Minibinder edits against a TIGR04076 family protein

The target is a TIGR04076 family protein from the Terrabacteria group, possibly a single domain of it.

Target sequence: MSNAGEGGAKPAGGGKPLGAPRGKRPRIRVSCVDQLGACRCHHGHKPGDVFDFDRDRGKMCAMACHVGFPYIDILRYGGTVPGNEPGTAKFCCPEVDTLNVWLAEIVDE

Starting binder: SYEEFEKLMFKMLLAEDYVTDLIADGEYDEAIEAVKEFVEENKDKSAQVVFYFLEYIIFFHVVIMGGRNPEFLKKLLSIYEDFRRKN

Predicted complex (target, then binder):
Amino acid sequence: MSNAGEGGAKPAGGGKPLGAPRGKRPRIRVSCVDQLGACRCHHGHKPGDVFDFDRDRGKMCAMACHVGFPYIDILRYGGTVPGNEPGTAKFCCPEVDTLNVWLAEIVDE
Amino acid sequence: SYEEFEKLMFKMLLAEDYVTDLIADGEYDEAIEAVKEFVEENKDKSAQVVFYFLEYIIFFHVVIMGGRNPEFLKKLLSIYEDFRRKN
Repeated sequence: MSNAGEGGAKPAGGGKPLGAPRGKRPRIRVSCVDQLGACRCHHGHKPGDVFDFDRDRGKMCAMACHVGFPYIDILRYGGTVPGNEPGTAKFCCPEVDTLNVWLAEIVDE
Repeated sequence: SYEEFEKLMFKMLLAEDYVTDLIADGEYDEAIEAVKEFVEENKDKSAQVVFYFLEYIIFFHVVIMGGRNPEFLKKLLSIYEDFRRKN
């Protein structure tokens, strides 16, 4: 069931990855829905880019993932983020010069 | 460099995902061992990444999971304080 994450769900360090994620967590889609600030994103992210948070680690900016992680885990474990539609959360990059606005959404299959 | 920092951040995010899954499943002994392993593997690479990691795991247990295992929290705080004293 977690085969999609087997090769990519490695904790790093001394070269020995931890095992693949074991959870039955819902999948989270993260979309860039706006971009503010004067500069282009160093990672080339722009409105319209869409990532599967579980499968596309490494393609999405690590700082965006880091800042977004609390919101994603709130959604994964049944919480609601105030000011957002249920099952969704917006967050933004921590960089004022290129401030991508991200929308996280629960994706049920 | 920023590239090296970003690589460490990706490794941290994967470890966080793994450990939080264990905590959610109640696998606290495995979670503690994974936390210790991450700290040991990365303490000489970036103290900041280790602080981010530990702070997130504590946040996840306390806020997301409601602090439902006080013994586990005690162990996490002990690891955190030991690391903080050295860094």

Every structure and binding effect described here is a computed prediction, not a measurement.

1. If A15->S, D25->E and Y56->K are introduced, the predicted verdict for binding is severe impairment. In the starting binder, Y56 on helix 3 lies against target F69 and P70 and hydrogen-bonds to D73 and the F69 backbone. On helix 1, A15 has no lasting contact and D25 only grazes target R22. The candidate has no reliable placement. Losing the ring is the likeliest cause, though the edits are not separated. The starting binder remains the working design.

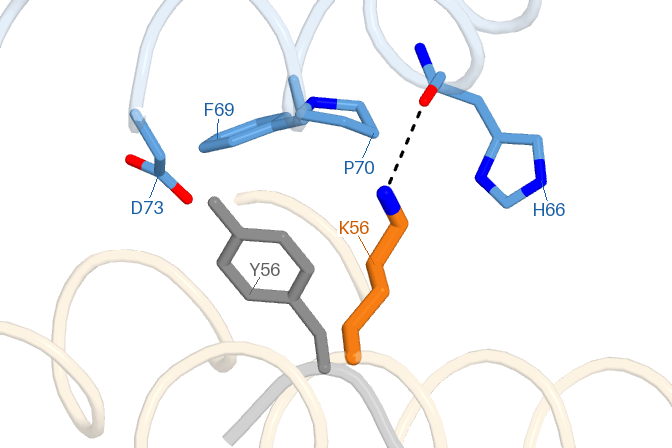
Binder Y56->K beside target H66, F69, P70 and D73, with the old side chain gray, the new one orange and target residues blue. Dashes in these pictures mark polar contacts in a single prediction; the text follows the consensus of the predictions, so the two can differ.

2. With K11->F, M12->F and Y18->M in place, predicted binding is far weaker than for the working design. Of these helix 1 residues, M12 originally touches target H66, Y18 touches target L18, and K11 has no regular partner. No dependable complex emerges, so crowding near H66 and a poorer fit against L18 are only possibilities. The edits are dropped.

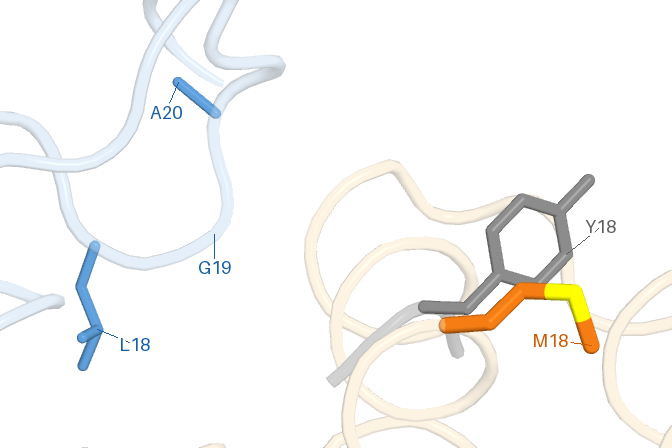
Binder Y18->M beside target L18, G19 and A20.

3. Engineered into the working design, K11->R, D17->L and D21->G are predicted to loosen binding. Binder D17 forms salt bridges with target R25, R57 and R76, whereas leucine offers only packing against target G19, A20 and F69. G21 gives up the aspartate's hydrogen bonds to the target backbone at R22 and G23, and position 11 stays unengaged. The binder shifts, and target R25 trades a hydrogen bond with binder T20 for a salt bridge with binder D25. Removing two acids from an arginine-rich patch plausibly explains the loss, and the candidate is set aside.

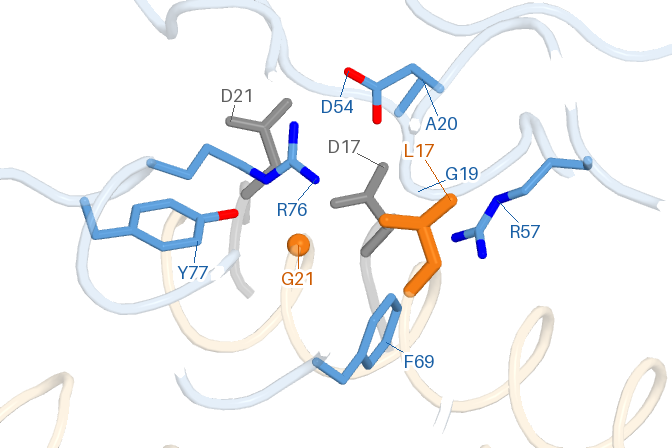
Binder D17->L and D21->G among target G19, A20, D54, R57, F69, R76 and Y77.

4. With E37->R, this binder is predicted to grip the target better. E37, on helix 2, only brushes target K16, and the arginine has no persistent partner. The binder settles differently, but the contacts do not explain the gain. R37 enters the working design.

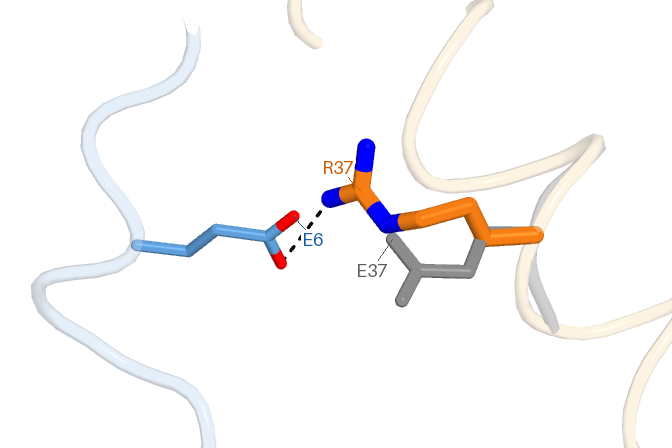
Binder E37->R with target E6, the old binder laid onto the new pose.

5. When F10->L and Y52->W are applied, contact with the target is expected to strengthen. On helix 1, L10 keeps target R57 and G58 but releases A62, while neighbouring binder M9 gains target A62 and M63. On helix 3, W52 retains the tyrosine's contact with target H66 and also reaches M63. The broader ring may cover that methionine better while leucine leaves room for M9, but neither edit can be credited alone. Both are carried forward.

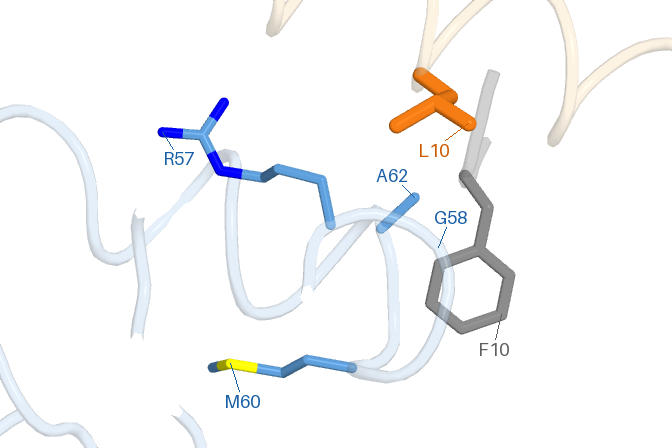
Binder F10->L beside target R57, G58, M60 and A62.

6. If L13->Y, D17->Q and M65->I are introduced, the computed result is a large impairment. In the working design, L13 sits among target A62, C65, H66 and F69, D17 pairs with the target's arginines, and M65 on helix 3 meets target Y77. The candidate cannot be placed with confidence. A buried hydroxyl at 13 or the missing charge at 17 could be responsible. None of the edits is kept.

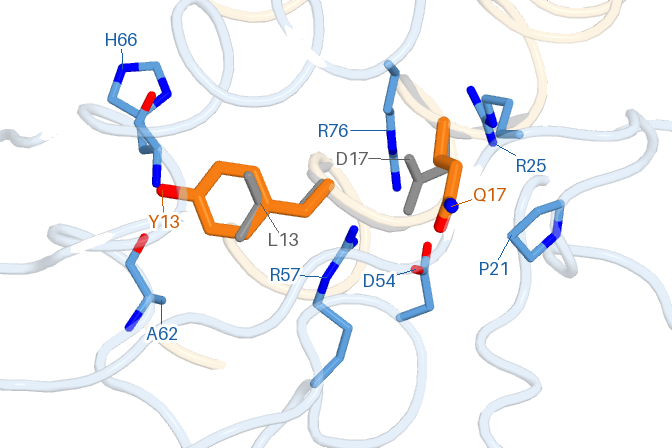
Binder L13->Y and D17->Q, laid onto the earlier design's pose, near target R25, D54, R57, A62, H66 and R76.

7. With L13->F, L14->A and E16->Q in place, modelled binding is stronger than for the working design. F13 holds the leucine's partners and adds target R57, while position 14 exchanges R57 for target G19. Q16 rests against target F69 as the glutamate does. Binder M12 loses its packing with target H66, and binder D17 with target F69. Fuller filling of the site by phenylalanine is a reasonable inference, though removing the charge at 16 may also help. All three edits join the working design.

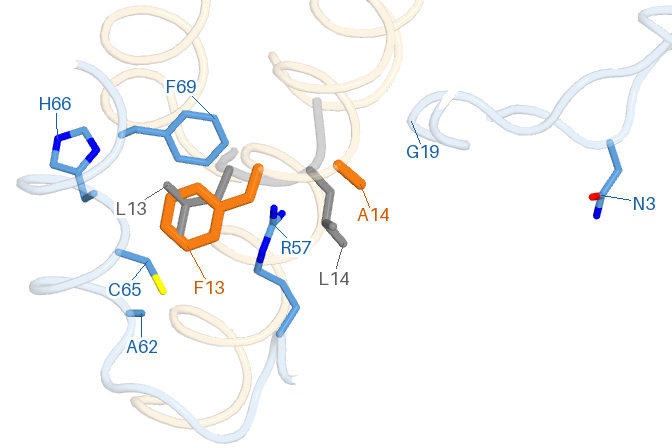
Binder L13->F and L14->A with target G19, R57, A62, C65, H66 and F69.

8. Built into the working design, Q16->A and A34->F loosen predicted binding. A16 still touches target F69. On helix 2, A34 skims target L18, but F34 finds no stable partner, and elsewhere binder F5 gains target M63. Alanine may cover less of F69, although the contacts give no clear explanation. Both edits are discarded.

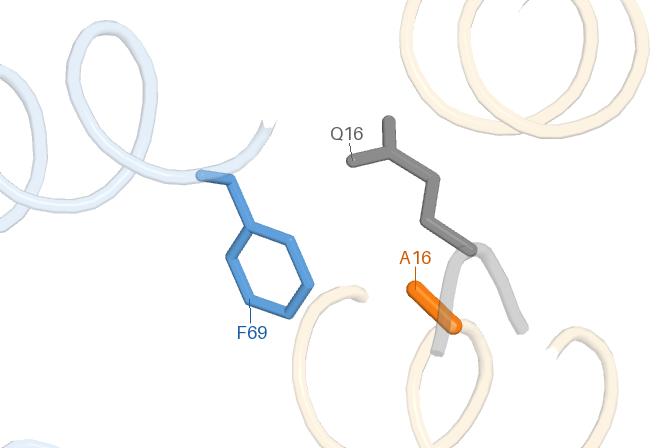
Binder Q16->A beside target F69.

9. With M12->K, this binder grips the target better in the prediction. M12 by now makes only glancing contact with target H66, whereas lysine hydrogen-bonds to it. Further along helix 1, binder F5 gains target M63 and binder E6 gains a hydrogen bond to target H43. A long, flexible donor appears to suit the histidine, whose ring can accept a hydrogen bond. K12 is carried forward.

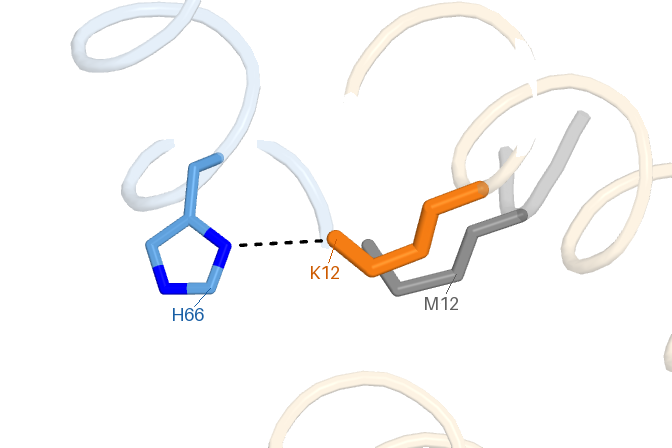
Binder M12->K beside target H66.

10. When F60->Y is applied, contact with the target is expected to weaken. F60 on helix 3 lies against target D73 and Y77, but tyrosine keeps only D73. Binder A24 also loses Y77, although binder Y56 gains packing with D73. The added hydroxyl seems to disturb the nonpolar fit around target Y77. F60 stays.

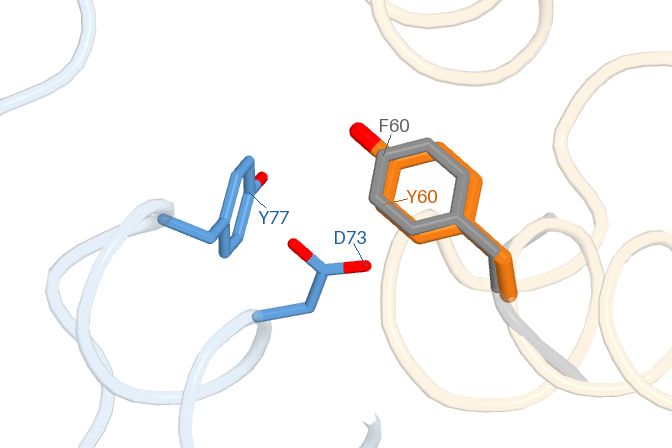
Binder F60->Y beside target D73 and Y77.

11. If Y56->F is introduced, the predicted verdict is essentially no change. The hydrogen bonds to target D73 and the F69 backbone disappear, while the ring sits against target F69, P70 and D73. Binder F59 gains target I74, and binder D17 comes against target R25 but also near the like-charged D73. The ring therefore seems to matter more than its hydroxyl, consistent with the lysine in candidate 1. The working design keeps Y56.

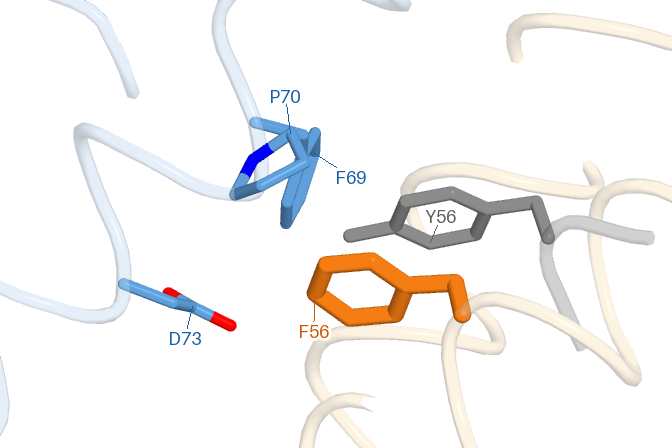
Binder Y56->F beside target F69, P70 and D73.

12. With T20->A, R68->K and K86->E in place, computed binding is about the same as for the working design. A20 loses the threonine's hydrogen bond to target R25 and just reaches target Y77. Binder positions 68, in a loop, and 86, on helix 4, have no lasting contact before or after. The binder shifts, losing hydrogen bonds from its E6 to target H43 and its Y56 to the target F69 backbone. A new one from binder D21 to target Y77 may partly compensate. The edits are not adopted.

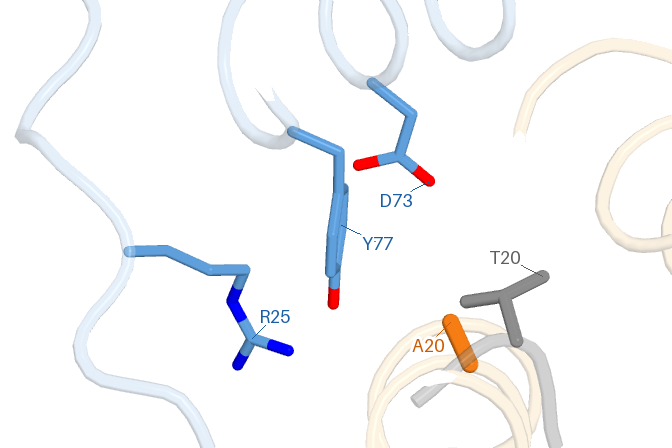
Binder T20->A beside target R25, D73 and Y77.

13. Engineered into the working design, D25->F is predicted to preserve binding. A faint contact with target R22 gives way to a ring resting on target G23, and binder Y18 picks up target A20. Extra packing along this loop apparently adds little, so D25 remains.

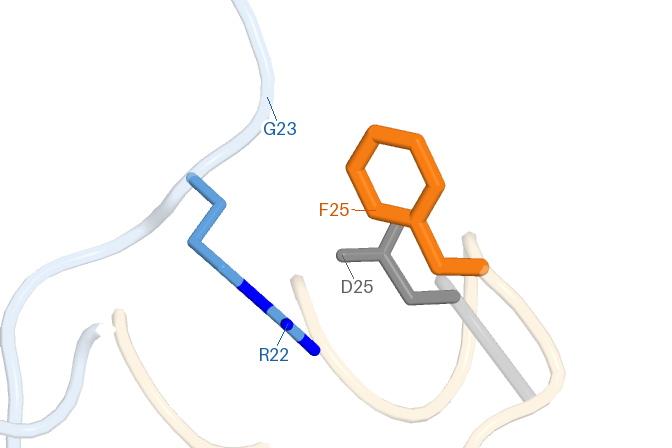
Binder D25->F beside target R22 and G23.

14. With F5->Y, W52->I and F60->L, this binder's modelled grip is far worse. Y5 keeps target M63, but I52 loses M63 and scarcely reaches target H66, and L60 keeps target D73 while losing Y77. Binder M9 also leaves target A62, K12 loses its hydrogen bond to target H66, and D17 its backbone hydrogen bond with target R25. Shrinking two helix 3 aromatics probably loosens the wider interface, though their shares are unknown. The candidate is dropped.

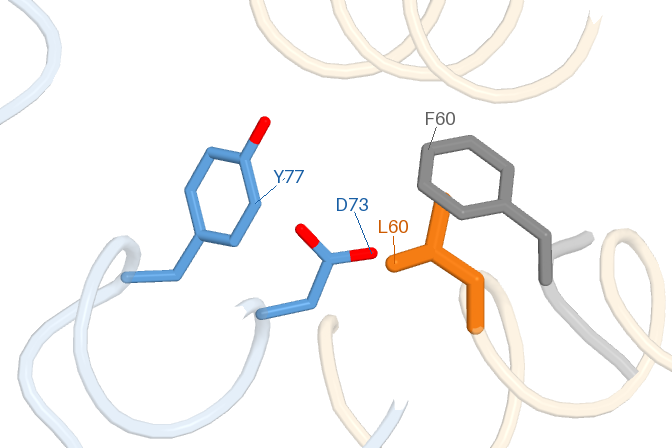
Binder F60->L beside target D73 and Y77.

15. When F13->S and Y56->V are applied, contact with the target is expected to weaken greatly. S13 hydrogen-bonds to target R57 and still touches F69, but abandons A62, C65 and H66. V56 loses the tyrosine's contacts with target F69, P70 and D73 and merely grazes H66. The new polar bonds seemingly cannot replace the surface covered by two rings. The working design is unchanged.

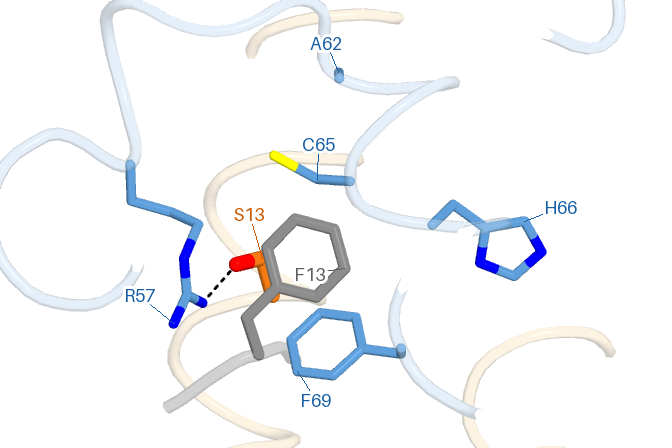
Binder F13->S among target R57, A62, C65, H66 and F69.

16. If F13->M and Q16->L are introduced, the prediction is impaired binding. Binder M13 retains target R57, A62, C65 and F69 but loses H66, while L16 still meets F69. Binder M9 loses target A62, and binder D17 its salt bridge with target R76. Flexible methionine may brace the site less well than phenylalanine, though the leucine could contribute. Neither edit is kept.

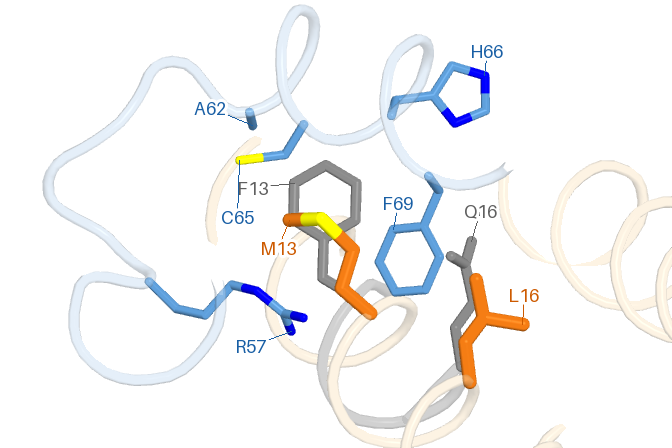
Binder F13->M and Q16->L among target R57, A62, C65, H66 and F69.

The best design overall is candidate 9, which carries F10->L, M12->K, L13->F, L14->A, E16->Q, E37->R and Y52->W. It is predicted to bind far better than the start, with a confidently modelled interface.

Final binder: SYEEFEKLMLKKFAAQDYVTDLIADGEYDEAIEAVKRFVEENKDKSAQVVFWFLEYIIFFHVVIMGGRNPEFLKKLLSIYEDFRRKN

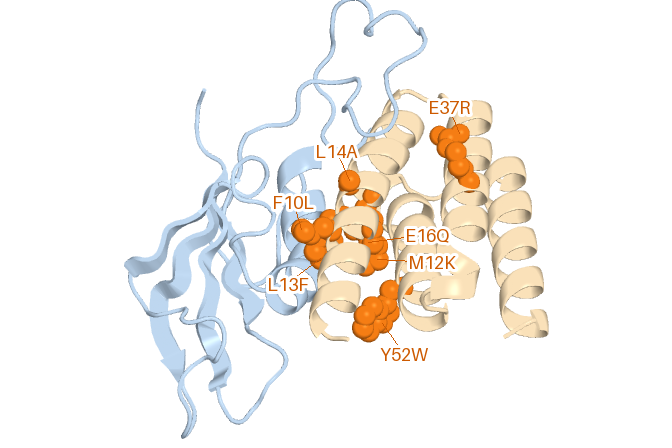
The final complex, with the target pale blue, the binder pale orange and side chains that differ from the start as orange spheres.

The predictions favor a binder that covers the target's helical surface from A62 to Y77 with aromatic side chains from helices 1 and 3. Binder F13 fills the site around target A62, C65, H66 and F69, and binder W52 spans target M63 and H66, although both arrive alongside other edits. Position 56 takes tyrosine or phenylalanine against target F69 and P70, while position 60 prefers phenylalanine to tyrosine beside target Y77. Among polar residues, they favor lysine at 12 as a donor to target H66 and, on evidence from combined edits only, glutamine at 16 and an acid at 17 facing target R57 and R76. Binder R37 is favored without an evident contact.

The predictions argue against a hydroxyl on the ring at 60 and, less directly, against shrinking the aromatics at 13, 52, 56 and 60 or neutralizing D17. The edits tried at binder positions 20, 25, 68 and 86 bring no predicted gain.